Student: The target is 2-hydroxychromene-2-carboxylate isomerase from a Rhodospirillaceae bacterium, with this sequence: MSTSEIPLYIDLKSPYAFIASHRALALEAEGKAAFDWRPFKLEIGSRAGADPEAFLRRARYIYRDVRRFAGPLGLTVRGPTKIYDSTTALIGLLYAKSAGGHRAYIAAAFTKFFNRELDPGDVEAVTALLADCGADTGGFASYLAGPGADQFAASQEEAQELGICGAPMFVVGEELYWGQDRMDMALAAAGVA

The starting design is a 63-residue minibinder: GEEEKKKLEKIARAVVVELLAKFFKAGGDKSENSDELWEKLKKELAKKYGVTEEQVDEFLANL

This is the structural model for those sequences.
Amino acid sequence: MSTSEIPLYIDLKSPYAFIASHRALALEAEGKAAFDWRPFKLEIGSRAGADPEAFLRRARYIYRDVRRFAGPLGLTVRGPTKIYDSTTALIGLLYAKSAGGHRAYIAAAFTKFFNRELDPGDVEAVTALLADCGADTGGFASYLAGPGADQFAASQEEAQELGICGAPMFVVGEELYWGQDRMDMALAAAGVA
Amino acid sequence: GEEEKKKLEKIARAVVVELLAKFFKAGGDKSENSDELWEKLKKELAKKYGVTEEQVDEFLANL
């Protein structure tokens, strides 16, 4: 049976995507699954600005819940100090998929973000992380300024057309599986044992 | 004690609620100066409500 790549949409701002990515990377390292890692930028502005009370109530639940999963895995999830823009880091993912090291980049970016060690909007920080993870970064600045921005915009339009509405989200054929707790269903649907 | 910590948490939460409202109303998430605006609002609102910026940050860290 050939191992086809399962599209997996992620954003660094999603603590559940962090949990999902941890397990997904382990499965890839073990040769048990393959994922097509795709960016999906979560938009929080309309909700956080329009109803901050409801936003904080939900965020408090999410961070408490995700720590139930993170603890047994030895993962730290610290709440954010500000509103982050993940665009640069998500373009960094697209860059690393061709320039090298994207799996190491995903692991390090999530870990650093949830330990308050990475601003995903900081071009210098993202560039340094790409280099540490094995990417040739000579083209990253020009990629950000032109083709990377275009590719990212196109990827977000494609995600919306597919019905991607959150992260993490797995795609198997016409089916969408939203959440780290839906990963087993997605794997089974894809024929992964 | 514990009652004081609960009161401070309620105040820090109120600061964050107003901070989010003002930040997004000003278009802060789309501004070149988003970090400056966030820090300015946090400082002003923490002072207004009688808490420290560290107490606001601690509330956020422990969501």

Where does it sit?

Tutor: It covers a helical stretch of the target, from G45 to R67, and a loop from R78 to I83. The site mixes hydrophobic residues with positively charged ones. All structures and outcomes here are computed predictions, not measurements.

Student: Round 1 mutates the binder from A to P at position 14 and W to F at 38. What happens?

Tutor: It ranks worse than the reference, meaning the best design so far, here the start. F38 still meets target T81, K82 and I83, but lacks the tryptophan NH for a hydrogen bond to T81's backbone. Proline may also strain the binder's first helix.

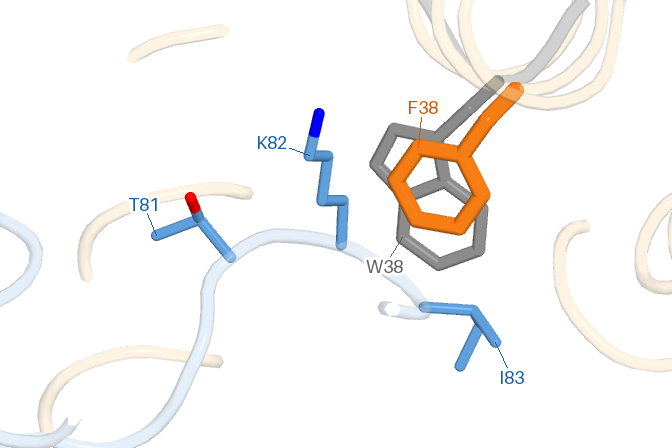
W to F at 38 near target T81, K82 and I83, with the old side chain gray, the new orange and the target blue. These views use one predicted model apiece and draw its polar contacts as dashes; the text counts only contacts that most of the models share.

Student: Round 2: D to F at 35 and L to V at 63?

Tutor: That comes out far behind, with no reliable placement. In the reference, binder D35 forms a salt bridge with target K82, and L63 lies against target Y63. Either change could be responsible.

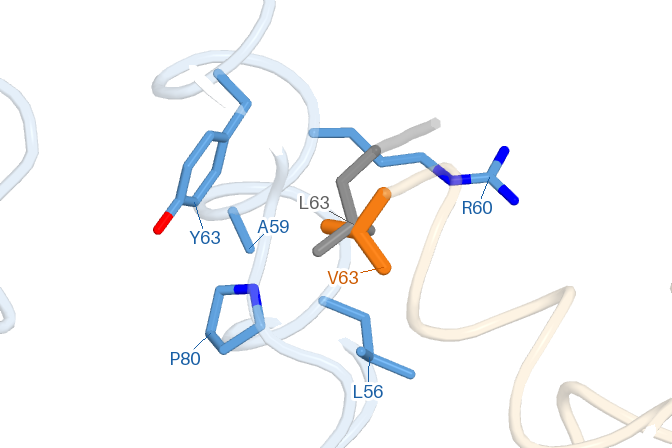
L to V at 63, with target R60 and Y63.

Student: What about round 3, D to S at 29 and N to Y at 62?

Tutor: It ranks worse. Both positions only graze the target before and after, so the contacts don't explain why.

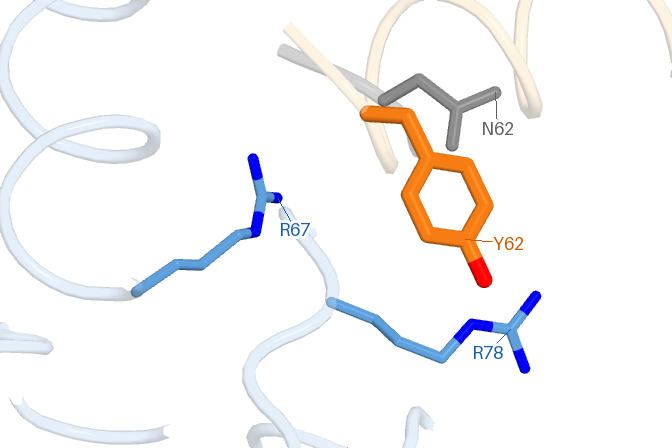
N to Y at 62, with target R67 and R78.

Student: Round 4 has L to V at 20, A to L at 21 and F to M at 59.

Tutor: It falls far behind, and its position is uncertain. The reference's L20 nestles among target P52, F55, L56 and I83. Valine may be too short for that patch, though its effect isn't isolated.

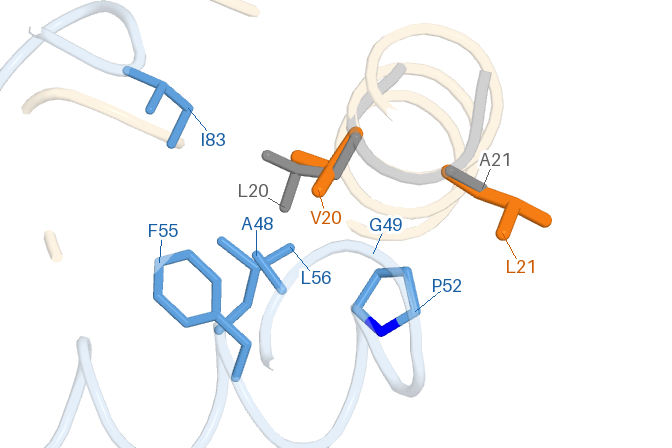
L to V at 20 and A to L at 21, with target P52, F55 and L56.

Student: And round 5, F to L at both 23 and 59?

Tutor: Far worse, without a trustworthy pose. Binder F23 ordinarily rests against target I83, while F59 skims target R60. The rings may support the interface or the binder's own fold.

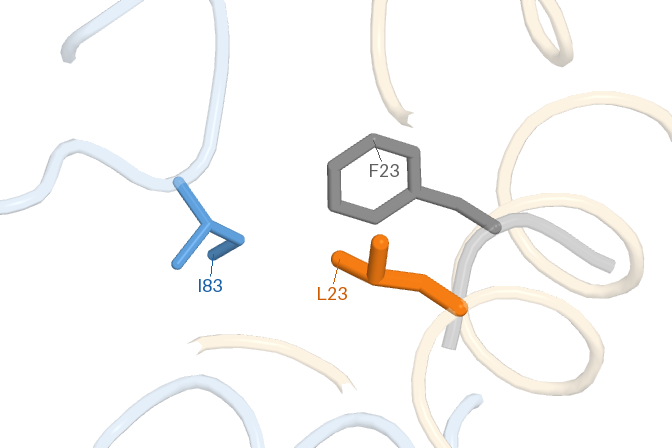
F to L at 23, with target I83.

Student: Round 6 combines E to D at 9, D to Y at 29 and L to F at 60.

Tutor: The prediction puts it far behind. Y29 gains a hydrogen bond to target I83's backbone, and F60 spreads over target P80 to K82. But position 9 loses its salt bridge to target R60, F23 leaves I83, and W38 loses its hydrogen bond. The added bulk may displace more useful contacts.

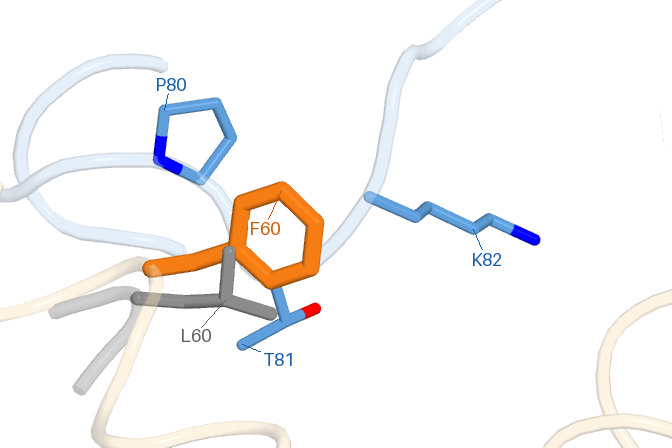
L to F at 60, with target P80, T81 and K82.

Student: Round 7: E to D at 9, A to I at 21 and F to V at 24?

Tutor: It ranks far worse. I21 settles against target P52, but V24 misses target A48 and I83, which phenylalanine reaches. The bridge to target R60 and binder W38's hydrogen bond also go. A large ring at 24 plausibly helps span helix and loop.

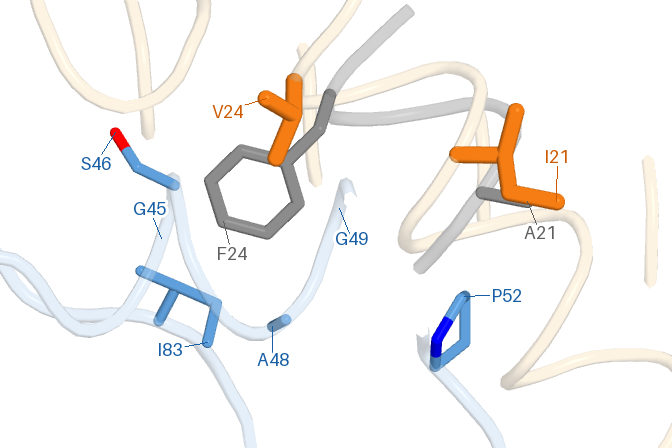
F to V at 24 and A to I at 21, with target G45, P52 and I83.

Student: Round 8 brings R to M at 13, L to N at 20 and L to V at 63.

Tutor: This lands far behind and cannot be placed with confidence. Polar asparagine seems ill suited to the hydrophobic patch under binder L20, though removing R13's salt bridge to target E53 or shortening L63 may contribute.

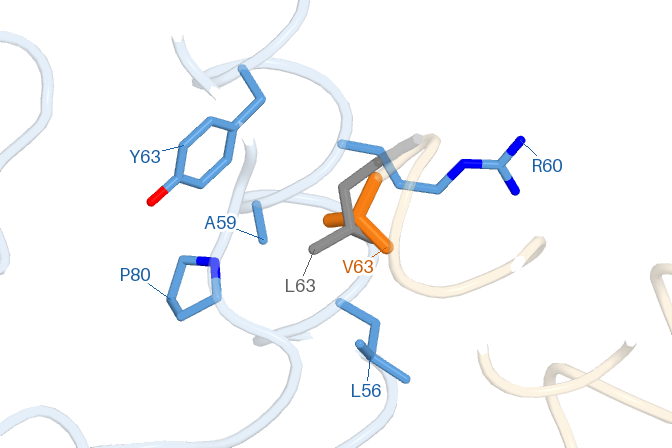
L to V at 63, with target L56, R60 and Y63.

Student: How does round 9 fare, with F to L at 23 and L to M at 60?

Tutor: It ranks far worse. Binder positions 23 and 24 both lose target I83, and W38 loses its hydrogen bond. New contacts from M60 and E39 to target K82 apparently don't compensate.

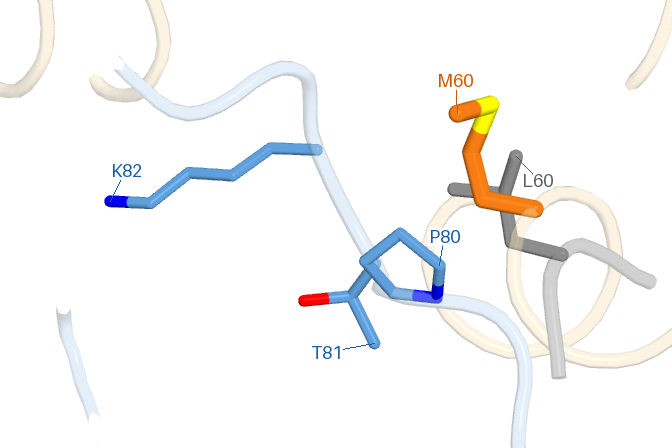
L to M at 60, with target P80, T81 and K82.

Student: Round 10: E to D at 9 and A to D at 61?

Tutor: It comes out ahead and becomes the reference. Position 61 gives up a backbone hydrogen bond to target R67, keeps one to G79, and gains a salt bridge with R78. D9 retains the bridge to target R60 this time. Pairing an acid with R78 probably helps, but neither mutation is tested alone.

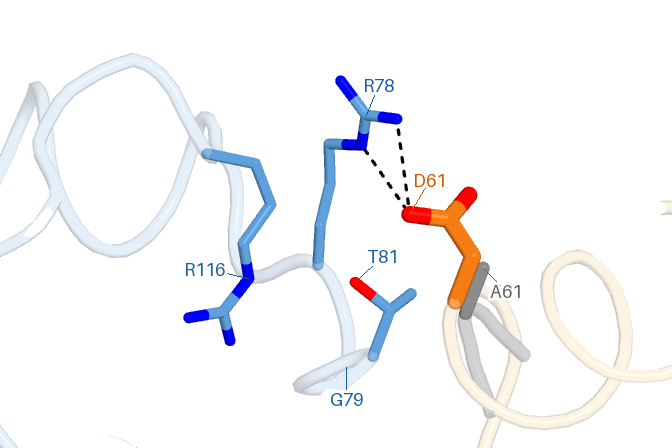
A to D at 61, with target R78 and G79.

Student: Round 11 makes L to M at 60 and N to D at 62.

Tutor: It ranks worse than the new reference. Position 60 shifts from target T81 to P80, binder L63 loses target R60, and D62 only brushes the target's arginines. Leucine may fit this loop better.

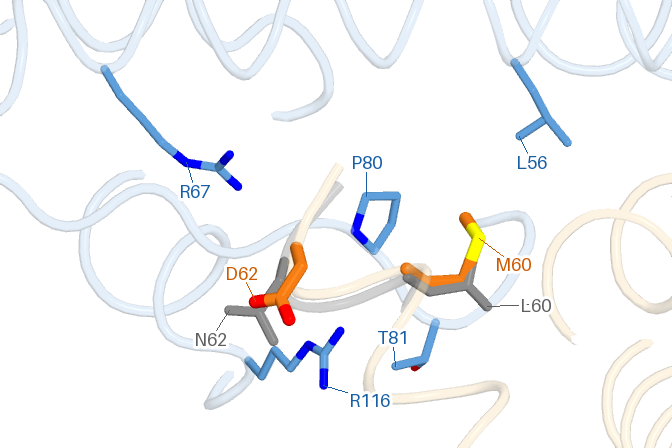
L to M at 60 and N to D at 62, with target R67, P80 and T81.

Student: Round 12: R to F at 13, E to A at 39 and Y to R at 49?

Tutor: That comes out behind. F13 touches target E53, L56 and R57, where the reference's arginine meets only L56. However, binder F23, D35 and W38 each lose some packing against the target loop. Positions 39 and 49 have no lasting target contact, so any effect of theirs is probably indirect.

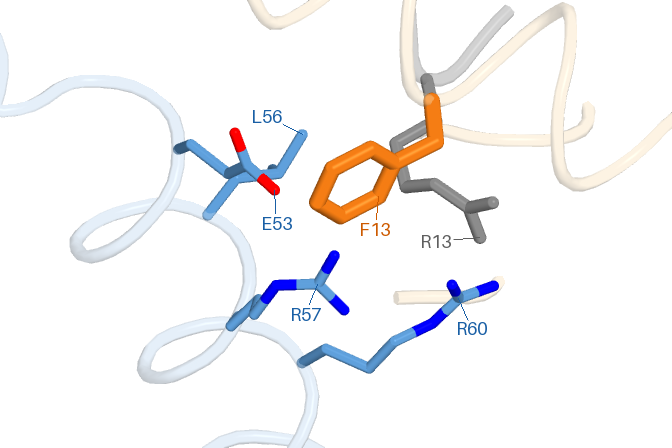
R to F at 13, with target E53, L56 and R57.

Student: What of round 13, E to S at 4 and K to A at 5?

Tutor: It ranks far worse, with no dependable placement. Neither position steadily touches the target in the reference, so contacts offer no explanation.

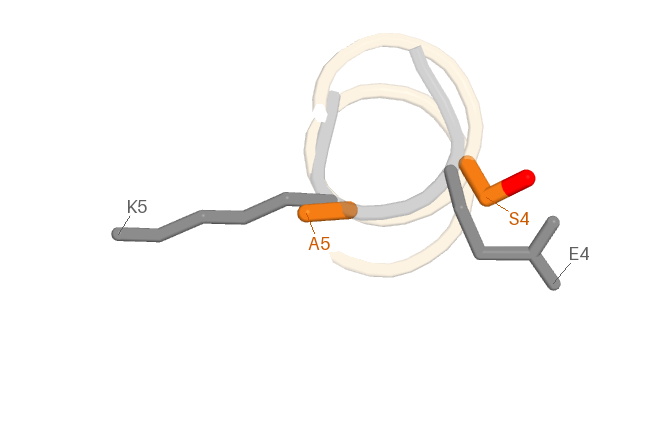
E to S at 4 and K to A at 5, overlaid on the reference's pose.

Student: Round 14 has L to I at 60 and D to E at 61.

Tutor: It finishes far behind. I60 still meets target T81, and E61 bridges to both R78 and R116. Yet binder D9 loses its salt bridge, while D35 and W38 lose some loop packing. The longer acid or the altered branching may nudge the binder out of position.

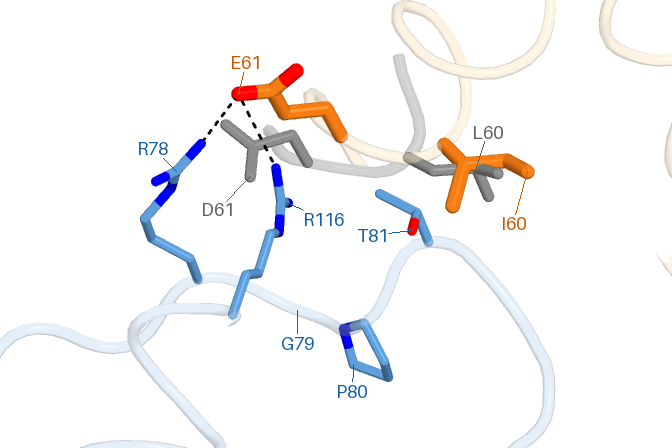
D to E at 61 and L to I at 60, with target R78, T81 and R116.

Student: Round 15: E to S at 2, R to F at 13 and A to K at 14?

Tutor: It ranks better, and all three carry forward. F13 extends beyond target L56 to E53, R57 and R60, while S2 and K14 make no stable target contact. The ring may suit the carbon stems of those charged side chains. Still, round 12 includes F13 and falls behind, so the accompanying mutations matter.

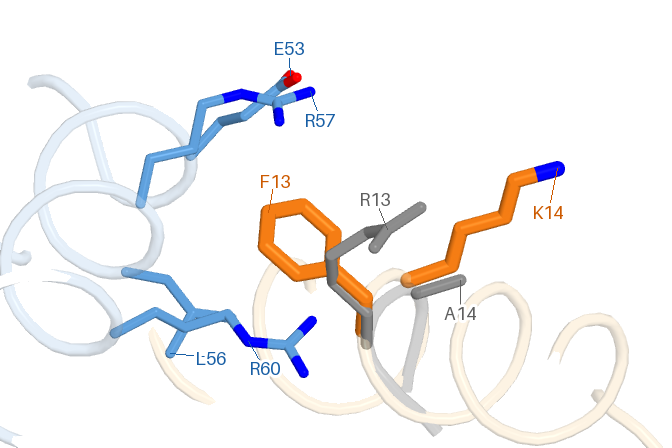
R to F at 13 and A to K at 14, with target E53, L56, R57 and R60.

Student: And round 16, L to Y at 41, L to A at 45 and Y to R at 49?

Tutor: It comes out about level, so the reference stays. None of these second-helix positions steadily engages the target before or after. Binder D61 adds a bridge to target R116 without evident benefit.

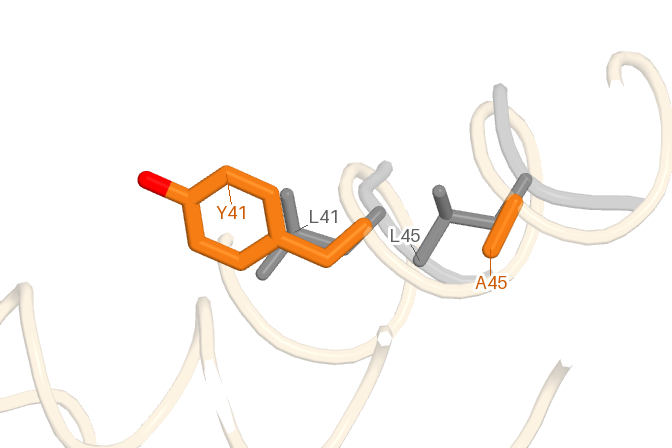
L to Y at 41 and L to A at 45 in the binder.

Student: Which design is best overall?

Tutor: The one from round 15, carrying S2, D9, F13, K14 and D61. It ranks far better than the start, with a confidently predicted interface: GSEEKKKLDKIAFKVVVELLAKFFKAGGDKSENSDELWEKLKKELAKKYGVTEEQVDEFLDNL

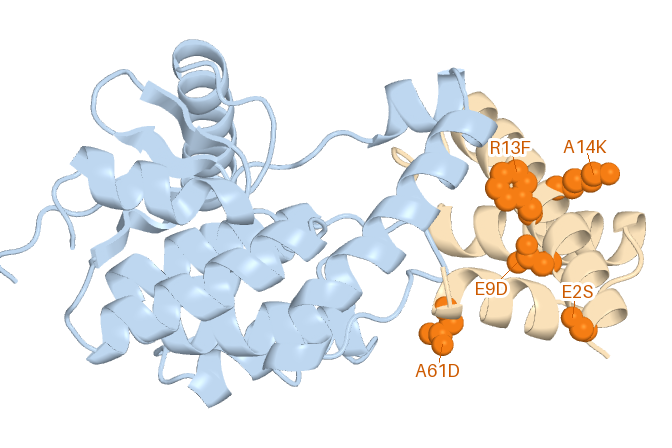
The final complex, with the target pale blue, the binder pale orange and side chains that differ from the start as orange spheres.

Student: So what does this target want from a binder?

Tutor: The predictions favor a hydrophobic face on the first helix: F13, V16, V17 and L20 over the target's P52 to R60 stretch, with aromatic F23 and F24 at target I83. Along the target loop, they favor W38 with its hydrogen bond to T81, and leucine at 60. Binder F59 and L63 cover target L56, R60 and Y63 between them. Acids complete the fit, with binder D9, D35 and D61 pairing with target R60, K82 and R78 respectively.

They disfavor variants that shrink binder positions 20, 23, 24, 38 or 63, replace L60, or gain contacts at the expense of those on the loop. Because every round combines mutations, each single-position preference remains an inference.